# Substitutions in an antibody Fv against a Cystobacterineae carrier domain

The target was a carrier domain-containing protein from Cystobacterineae, possibly just one domain of the full protein. Its site combined a helical stretch, running from S34 through the hydrophobic L35, V38 and V41 to the charged E45 and K46, with the adjoining segment from L50 to E59.

Target sequence: MELNERIGKALRAAGMEDVPRSTSEPLAAYGMDSLLMVLSVAALEKEFSLRISGHEFSESSFESLDTLARWLRRLGAT

Starting Fv: VH: EVQLLESGGGLVQPGGSLRLSCAASGLTISNNYMTWVRQAPGKGLEWVSGIFGSGDDIYYADSVKGRFTISRDNSKNTLYLQMNSLRAEDTAVYYCAKAEGFFGYLEYWGQGTLVTVSS VL: DIQMTQSPSSLSASVGDRVTITCRSSQGIFLVLAWYQQKPEKAPQSLIYAAKVLNSGVPSRFSGSGSGTDFTLTISNLQPEDFATYYCQQYFEYPYTFGGGTKVEIK

In silico complex, binder last:
Amino acid sequence: MELNERIGKALRAAGMEDVPRSTSEPLAAYGMDSLLMVLSVAALEKEFSLRISGHEFSESSFESLDTLARWLRRLGAT
Amino acid sequence: EVQLLESGGGLVQPGGSLRLSCAASGLTISNNYMTWVRQAPGKGLEWVSGIFGSGDDIYYADSVKGRFTISRDNSKNTLYLQMNSLRAEDTAVYYCAKAEGFFGYLEYWGQGTLVTVSS
Amino acid sequence: DIQMTQSPSSLSASVGDRVTITCRSSQGIFLVLAWYQQKPEKAPQSLIYAAKVLNSGVPSRFSGSGSGTDFTLTISNLQPEDFATYYCQQYFEYPYTFGGGTKVEIK
């Protein structure tokens, strides 16, 4: 399963009903807000078996699927 | 229903050792972030240690680092806390808890087991 | 370590009252704060996570608010079963840390 497909799975599990198909679309247009970001971090940790600390967290990482994928790769997601 | 049951508490002298167990039912320990939290008599809550996933991510509070070891036995669905070089300030009720995610609040708690460190 | 300062340390209230408990963190923790209720000689129980989301089975008279460093737990229409000690906890960074607790007593 490609990285972006796994990200989409995690976002849906966190409560995003519609996940954008274009990886550059703003996630805010699909309901990404501060609460969904927190829920999404938990889902992403589970999906990728990652350990994400608060100092690694940035709201700008949740701008699009592209920015999320880049961030998760820096944290060791494959 | 999720249940966490701690055991292994008791009276021990300073410098002694004790191993706590937390038997889980209704959840699988290997799939969850598990923690130990303690509460000294009449005092507040203090997070002690946590373990997640395959057991590679383990964290300790500074007050116990080097003396306590968190572990688990997935075949018994049981979490452990090995406590060495015990001190009077380690006297507390010790709770086992399940956290939701790595960024985790403590969703389910056991009932606790009392550890008393006294001469 | 992130310090959590909770106030007041205790309060007295009557059934039906509205009570407010505050929690402040020593640095920003976004929304990554939980509230727990503990009754005497019992384990704590999860009440609220993500600053404002009620856990399953928690009555709607409980509400949480805040973000960043300042957080509030509000209990409207206080009931006899709500007389307990309440703790906030940040779960933003290790070590997780708790506020000192607020004991809510019957007047």
């Amino acid at each position: 399963m490609e990285l972006n497909e796994r990200i989409g799975k995690a976002l849906r599990a966190a409560g995003m009903e519609d996940v954008p198909r274009s990886t550059s679309e703003p996630l805010a247009a699909y309901g990404m807000d501060s609460l969904l970001m927190v829920l999404s971090v938990a889902a992403l940790e589970k999906e990728f078996s990652l350990r994400i600390s608060g100092h690694e967290f940035s709201e700008s990482s949740f701008e699009s699927l592209d920015t999320l994928a880049r961030w998760l790769r820096r944290l060791g997601a494959t | 229903e999720v249940q966490l049951l701690e055991s292994g508490g008791g009276l021990v002298q300073p410098g002694g050792s004790l191993r706590l167990s937390c038997a889980a039912s209704g959840l699988t320990i290997s799939n969850n972030y598990m923690t130990w939290v303690r509460q000294a008599p009449g005092k507040g809550l203090e997070w002690v240690s946590g373990i997640f996933g395959s057991g590679d991510d383990i964290y300790y509070a500074d007050s116990v680092k080097g003396r306590f070891t968190i572990s688990r036995d997935n075949s018994k669905n049981t979490l452990y806390l090995q406590m060495n070089s015990l001190r009077a300030e380690d006297t507390a009720v010790y709770y086992c808890a399940k956290a939701e995610g790595f960024f985790g609040y403590l969703e389910y708690w056991g009932q606790g087991t009392l550890v008393t460190v006294s001469s | 370590d992130i310090q959590m300062t909770q106030s007041p340390s205790s309060l007295s209230a009557s059934v039906g009252d509205r009570v407010t408990i505050t929690c402040r963190s020593s640095q920003g923790i976004f929304l990554v704060l939980a509230w727990y209720q503990q009754k005497p000689e019992k384990a704590p129980q999860s009440l609220i996570y993500a600053a404002k989301v009620l856990n399953s089975g928690v009555p709607s008279r409980f509400s949480g608010s805040g973000s960043g460093t300042d957080f509030t737990l509000t209990i409207s229409n206080l009931q006899p079963e709500d007389f307990a000690t309440y703790y906030c906890q940040q779960y933003f960074e290790y070590p997780y840390t708790f506020g000192g607790g607020t004991k809510v007593e019957i007047k």

Heavy- and light-chain residues carry the prefixes H: and L:, while target residues have none. Numbering is sequential along each chain. All structures and outcomes here were computed, and none was confirmed by experiment.

At the start, CDR-L1 and CDR-L2 covered the hydrophobic stretch, CDR-H3 met V41 and E45, CDR-H2 reached R51, and CDR-L3 touched G54 and H55. Each trial was built on and compared with the reference, the best design up to that point.

## CDR-L2 and the two CDR3 loops

Trial 1 made the substitution L:K52->W, at a lysine that lay against L35. The variant was predicted to bind far more weakly than the reference. It could not be placed reliably on the target, so no contacts explained the loss, though the rigid indole may have been too bulky.

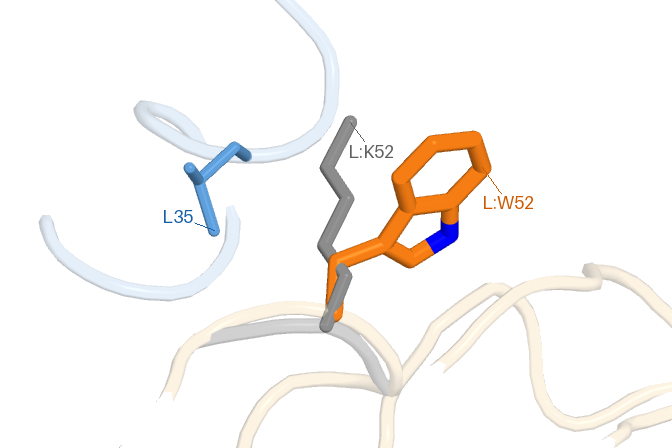
L:K52->W beside L35, with the variant laid onto the earlier design's pose, the old side chain gray, the new one orange and the target blue. In every panel, a dashed line is a polar contact in that particular model; the description keeps to bonds found in a majority of the models.

Trial 2 combined H:G101->S + L:E93->D. The glycine only grazed E45, and the glutamate hydrogen-bonded to H55. What the pair did, basically, was boost predicted binding, and it became the reference. The serine formed a hydrogen bond to E45, while the shorter aspartate kept the H55 bond and also rested against that residue. A hydroxyl suits a carboxylate partner, but either substitution could have contributed.

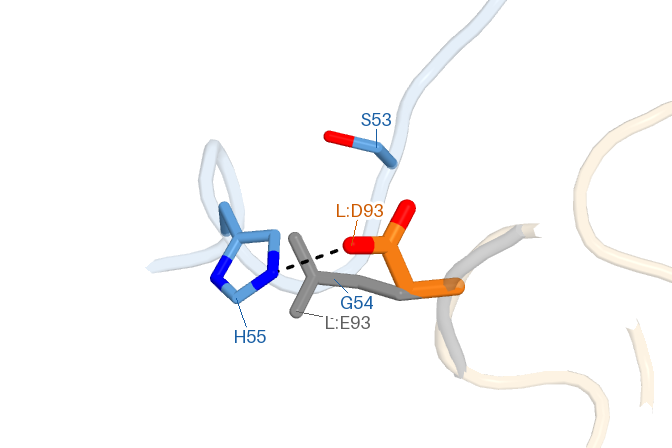
L:E93->D with target residues S53, G54 and H55.

Trial 3 tested H:S101->G + L:F92->Y. The serine bonded to E45, and the phenylalanine lay on G54, with a hydrogen bond between their backbones. Honestly, this mutant looked like a step backward in the model. The tyrosine kept those contacts and added a bond to the G54 backbone, but the glycine had no lasting contact. Losing the serine's bond plausibly outweighed the addition.

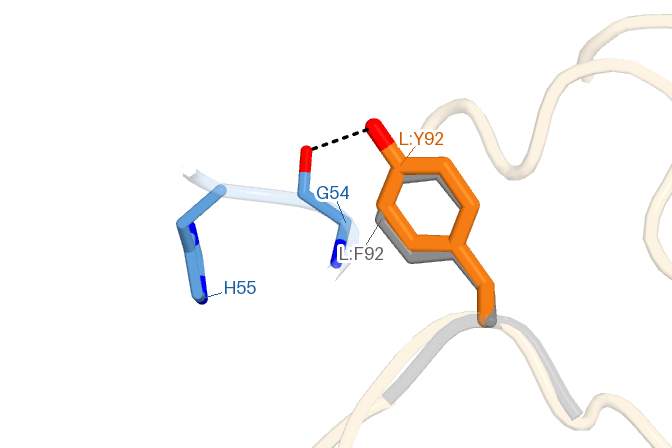
L:F92->Y with target residues G54 and H55.

Trial 4 introduced H:F103->W, where the phenylalanine touched V41 and S53 and made a backbone hydrogen bond to E45. Per the model, this probably enhanced recognition of the target, and it was carried forward. The tryptophan retained the E45 bond and V41 contact, exchanging S53 for G54 and F57. Its larger ring likely covered more nonpolar surface, with the target's glycine allowing a close approach.

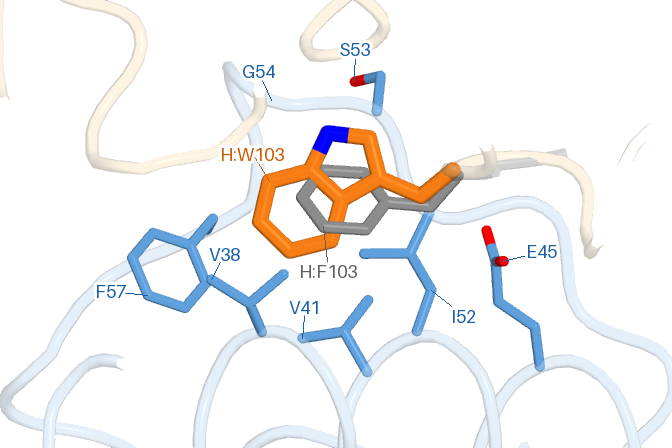
H:F103->W among V38, V41, E45, G54 and F57.

Trial 5 paired H:W103->R + H:E107->D, replacing that tryptophan and a glutamate with no persistent target contact. Engineered into the reference, these substitutions greatly loosened predicted binding. The arginine touched only R51, the aspartate made no stable contact, and H:S101 lost its E45 bond. Putting a charge in place of a ring on nonpolar surface was the likelier cause, though it was not tested alone.

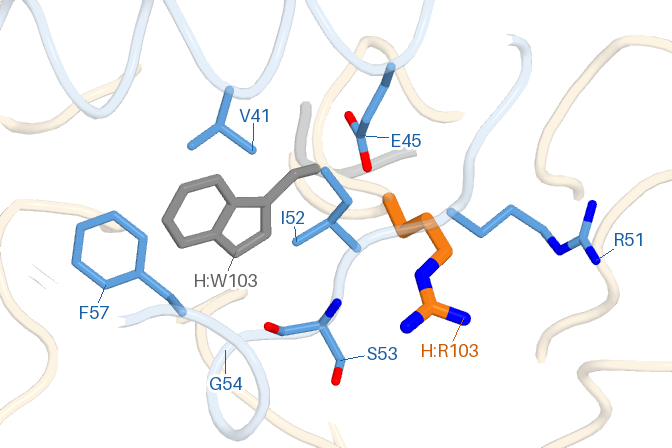
H:W103->R with V41, E45, R51, G54 and F57.

## The hydrophobic stretch and the heavy-chain rim

Trial 6 made L:F30->Q, at a ring that contacted S34, M37, V38, F57 and E59. The variant was expected to show much weaker binding than the reference. Glutamine kept only F57, and L:L31 lost its contact with V38, although H:W103 gained S53. A flexible, polar amide apparently could not replace a ring bridging two parts of the site.

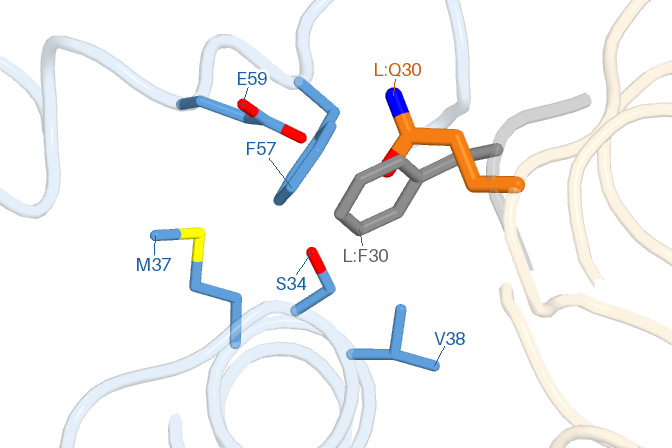
L:F30->Q among S34, M37, V38, F57 and E59.

Trial 7 joined H:N31->H + L:V53->P. The asparagine had no regular contact, and the valine sat against L35. In the prediction, their basic effect was to boost binding, giving a new reference. The histidine just brushed K46, and the proline still met L35. These contacts did little to explain the gain. Proline may have stiffened CDR-L2, but neither substitution was isolated.

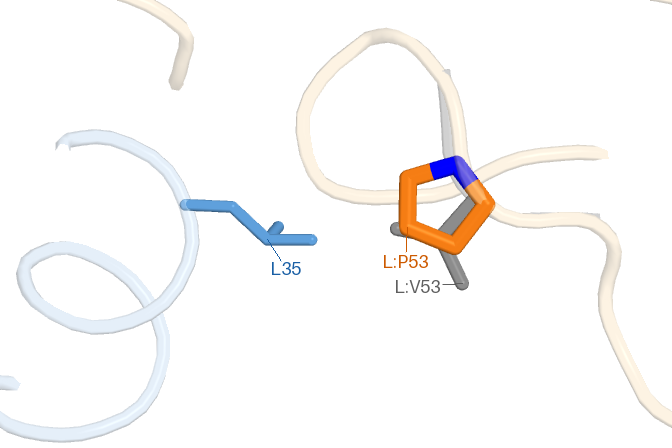
L:V53->P beside L35.

Trial 8 tried H:S54->N + H:D57->N. Neither old residue held a lasting contact, since the starting salt bridge from H:D57 to R51 was absent in this reference. The mutant honestly looked like a wash in the model, and the reference stayed. H:N54 remained out of contact, and H:N57 only skimmed S49 and R51, suggesting that these peripheral positions contributed little.

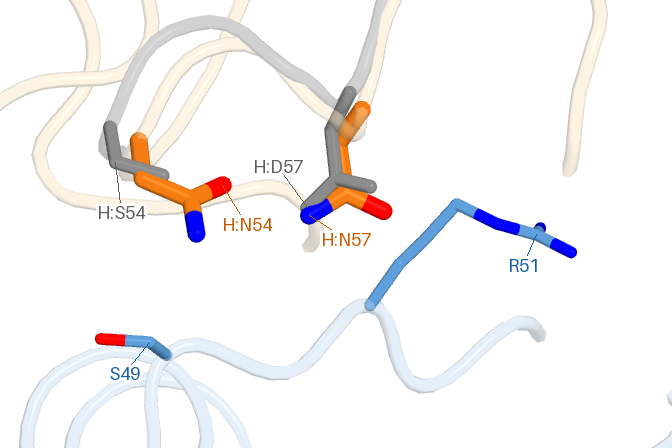
H:S54->N + H:D57->N near S49 and R51.

## Around R51 and at L35

Trial 9 tested H:F102->N + L:P53->W. The phenylalanine lay against E45, R51 and I52 and bonded to E45 through its backbone, while the proline touched L35. According to the model, the pair probably impaired recognition severely. The asparagine lost only I52, and the tryptophan still reached L35, but L:V32 lost V38 and L:Y49 lost L39. The bulky indole may have displaced the light chain, although reduced nonpolar contact at H:102 could also have mattered.

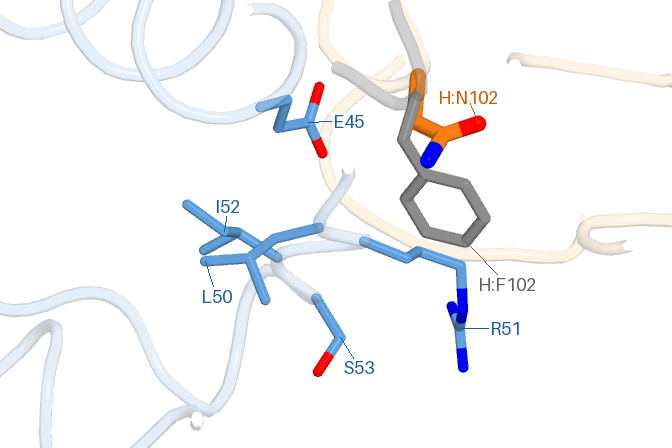
H:F102->N with E45, R51 and I52.

Trial 10 introduced L:Y94->R, at a tyrosine with no consistent target contact. Built into the reference, it sharply loosened modelled binding. The arginine scarcely reached S53. H:Y59 lost both its hydrogen bond and its close contact with R51, and H:S101 lost A42, while H:F52 gained R51. The tyrosine may have supported neighboring loops, or the new positive charge may have disturbed R51.

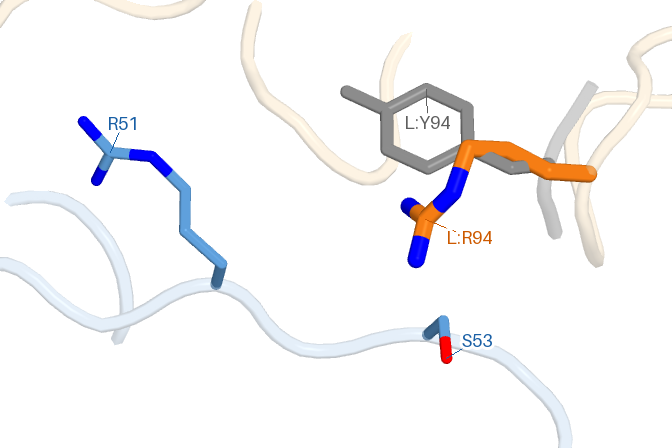
L:Y94->R near R51 and S53.

Trial 11 combined H:D57->N + H:F102->L, changing the uninvolved aspartate and the ring against E45, R51 and I52. The variant was predicted to bind on par with the reference and was not adopted. The asparagine grazed R51, and the leucine kept R51 and the backbone bond to E45. Elsewhere, H:H31 gained a backbone hydrogen bond with K46, H:F52 met E45 and H:W103 met A42. Small adjustments seemingly compensated for the smaller hydrophobic side chain.

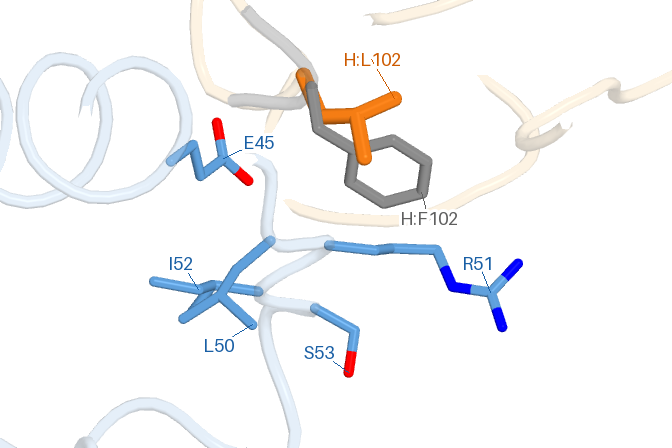
H:F102->L with E45, R51 and I52.

## Aromatic residues facing V38 and G54

Trial 12 paired H:W103->V + L:F92->Y. The tryptophan now spanned V38, V41, G54 and F57 alongside its E45 backbone bond, and the phenylalanine rested on and bonded to G54. What these substitutions did was reduce predicted binding drastically. The valine hardly touched E45, and H:F102 left R51 for V41 and F57, as if filling the vacancy. The tyrosine again added a bond to G54, making the valine the stronger suspect, though tyrosine was never tried alone.

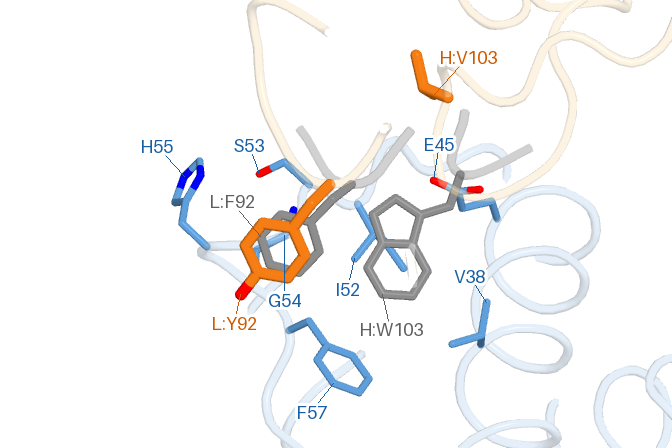
H:W103->V + L:F92->Y with V38, E45, G54 and F57.

Trial 13 made H:W103->G alone, removing the ring from those same four residues. Frankly, the modelled mutant looked like a step backward. Glycine held no lasting contact, even through its backbone. The loss was smaller than in the pairs containing arginine or valine, perhaps because an empty space was easier to accommodate than an ill-fitting side chain, or because their second substitutions added a cost.

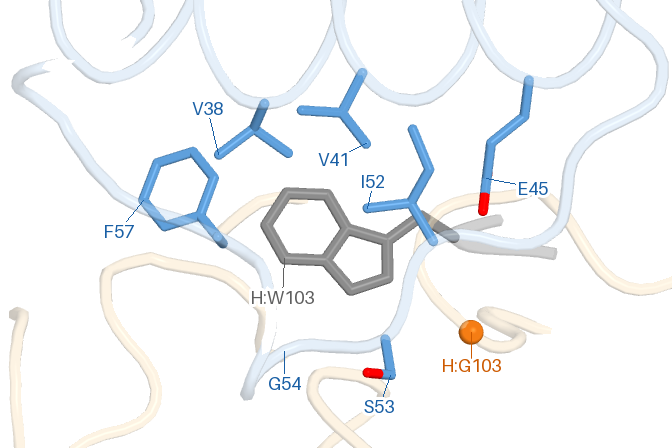
H:W103->G among V38, V41, E45, G54 and F57.

Trial 14 tried L:F30->L + L:F92->S. The first ring bridged S34, M37, V38, F57 and E59, and the second covered G54. Per the model, recognition was probably badly impaired. No dependable binding geometry emerged, so the cause could not be traced, although removing two aromatic contacts at once was a plausible explanation.

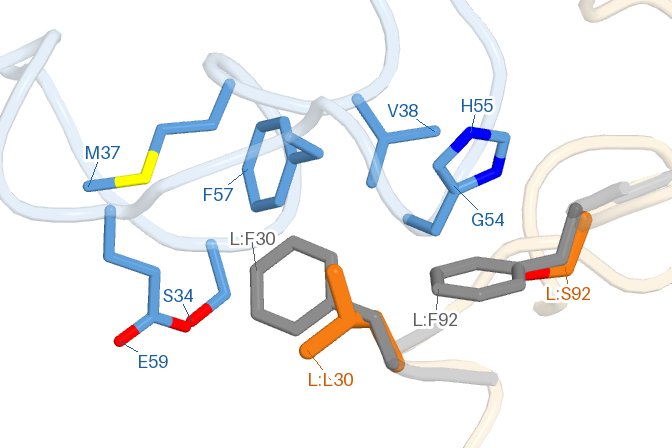
L:F30->L + L:F92->S with M37, V38, G54 and F57.

Trial 15 tested H:F102->L + L:Y91->N. The phenylalanine contacted E45, R51 and I52, whereas the tyrosine only brushed V38. Introduced into the reference, the pair loosened predicted binding by a large margin. The leucine behaved as in trial 11, the asparagine had no stable contact, and H:W103 lost its backbone bond to E45. Because leucine had been tolerated earlier, suspicion fell on losing L:Y91, which may have braced CDR-H3.

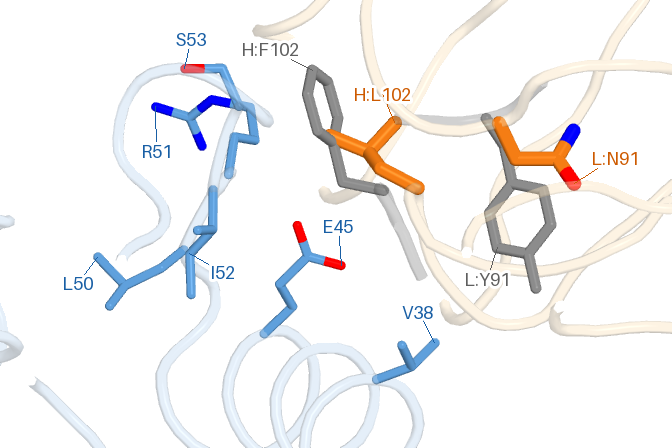
H:F102->L + L:Y91->N with V38, E45, R51 and I52.

Trial 16 introduced H:W103->S, again replacing the ring against V38, V41, G54 and F57. The variant was expected to show weaker binding than the reference. Serine kept the backbone bond to E45 and added hydrogen bonds to E45 and the I52 backbone. H:E100 traded its salt bridge with K46 for a backbone hydrogen bond, and H:S101 gained contact with K46. The extra polar bonds apparently could not replace the indole's broad nonpolar coverage.

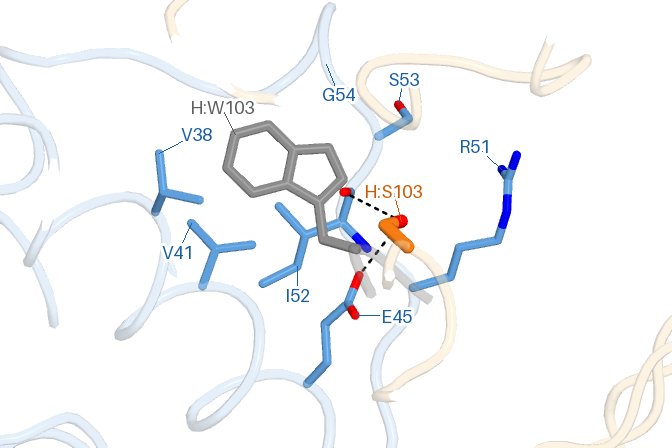
H:W103->S with V38, V41, E45, I52 and G54.

## What the predictions favor

The best design overall came from trial 7 and carried H:N31->H + H:G101->S + H:F103->W + L:V53->P + L:E93->D. It was predicted to bind far better than the starting Fv, with a confidently modelled interface.

Final Fv: VH: EVQLLESGGGLVQPGGSLRLSCAASGLTISHNYMTWVRQAPGKGLEWVSGIFGSGDDIYYADSVKGRFTISRDNSKNTLYLQMNSLRAEDTAVYYCAKAESFWGYLEYWGQGTLVTVSS VL: DIQMTQSPSSLSASVGDRVTITCRSSQGIFLVLAWYQQKPEKAPQSLIYAAKPLNSGVPSRFSGSGSGTDFTLTISNLQPEDFATYYCQQYFDYPYTFGGGTKVEIK

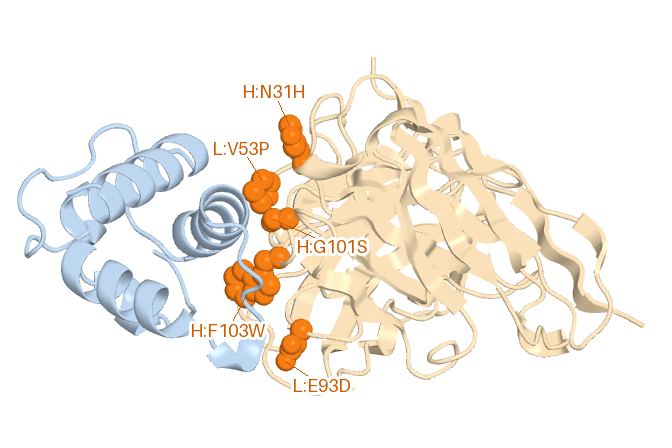
The whole final complex, with the target pale blue, the binder pale orange and side chains differing from the start as orange spheres.

The predictions favored two aromatic anchors, both reaching V38 and F57: tryptophan at H:103, extending to V41 and G54, and phenylalanine at L:30, extending to S34, M37 and E59. These had the clearest support from single substitutions. Around them, the preferred design had a hydrophobic residue at H:102, phenylalanine over G54 at L:92, and a compact proline against L35 at L:53.

Polar partners completed the modelled interface. E45 accepted hydrogen bonds from the H:S101 hydroxyl and the CDR-H3 backbone, K46 paired with H:E100, and R51 bonded to H:Y59. H:H31 and L:D93 arrived in favorable pairs, so their separate value remained unknown, while H:54 and H:57 appeared tolerant of asparagine.

The predictions argued against small or polar replacements for either anchor, tryptophan at L:52 and possibly L:53, and arginine at L:94. They also suggested keeping the tyrosines at L:91 and L:94, which seemed to matter despite making little direct contact with the target.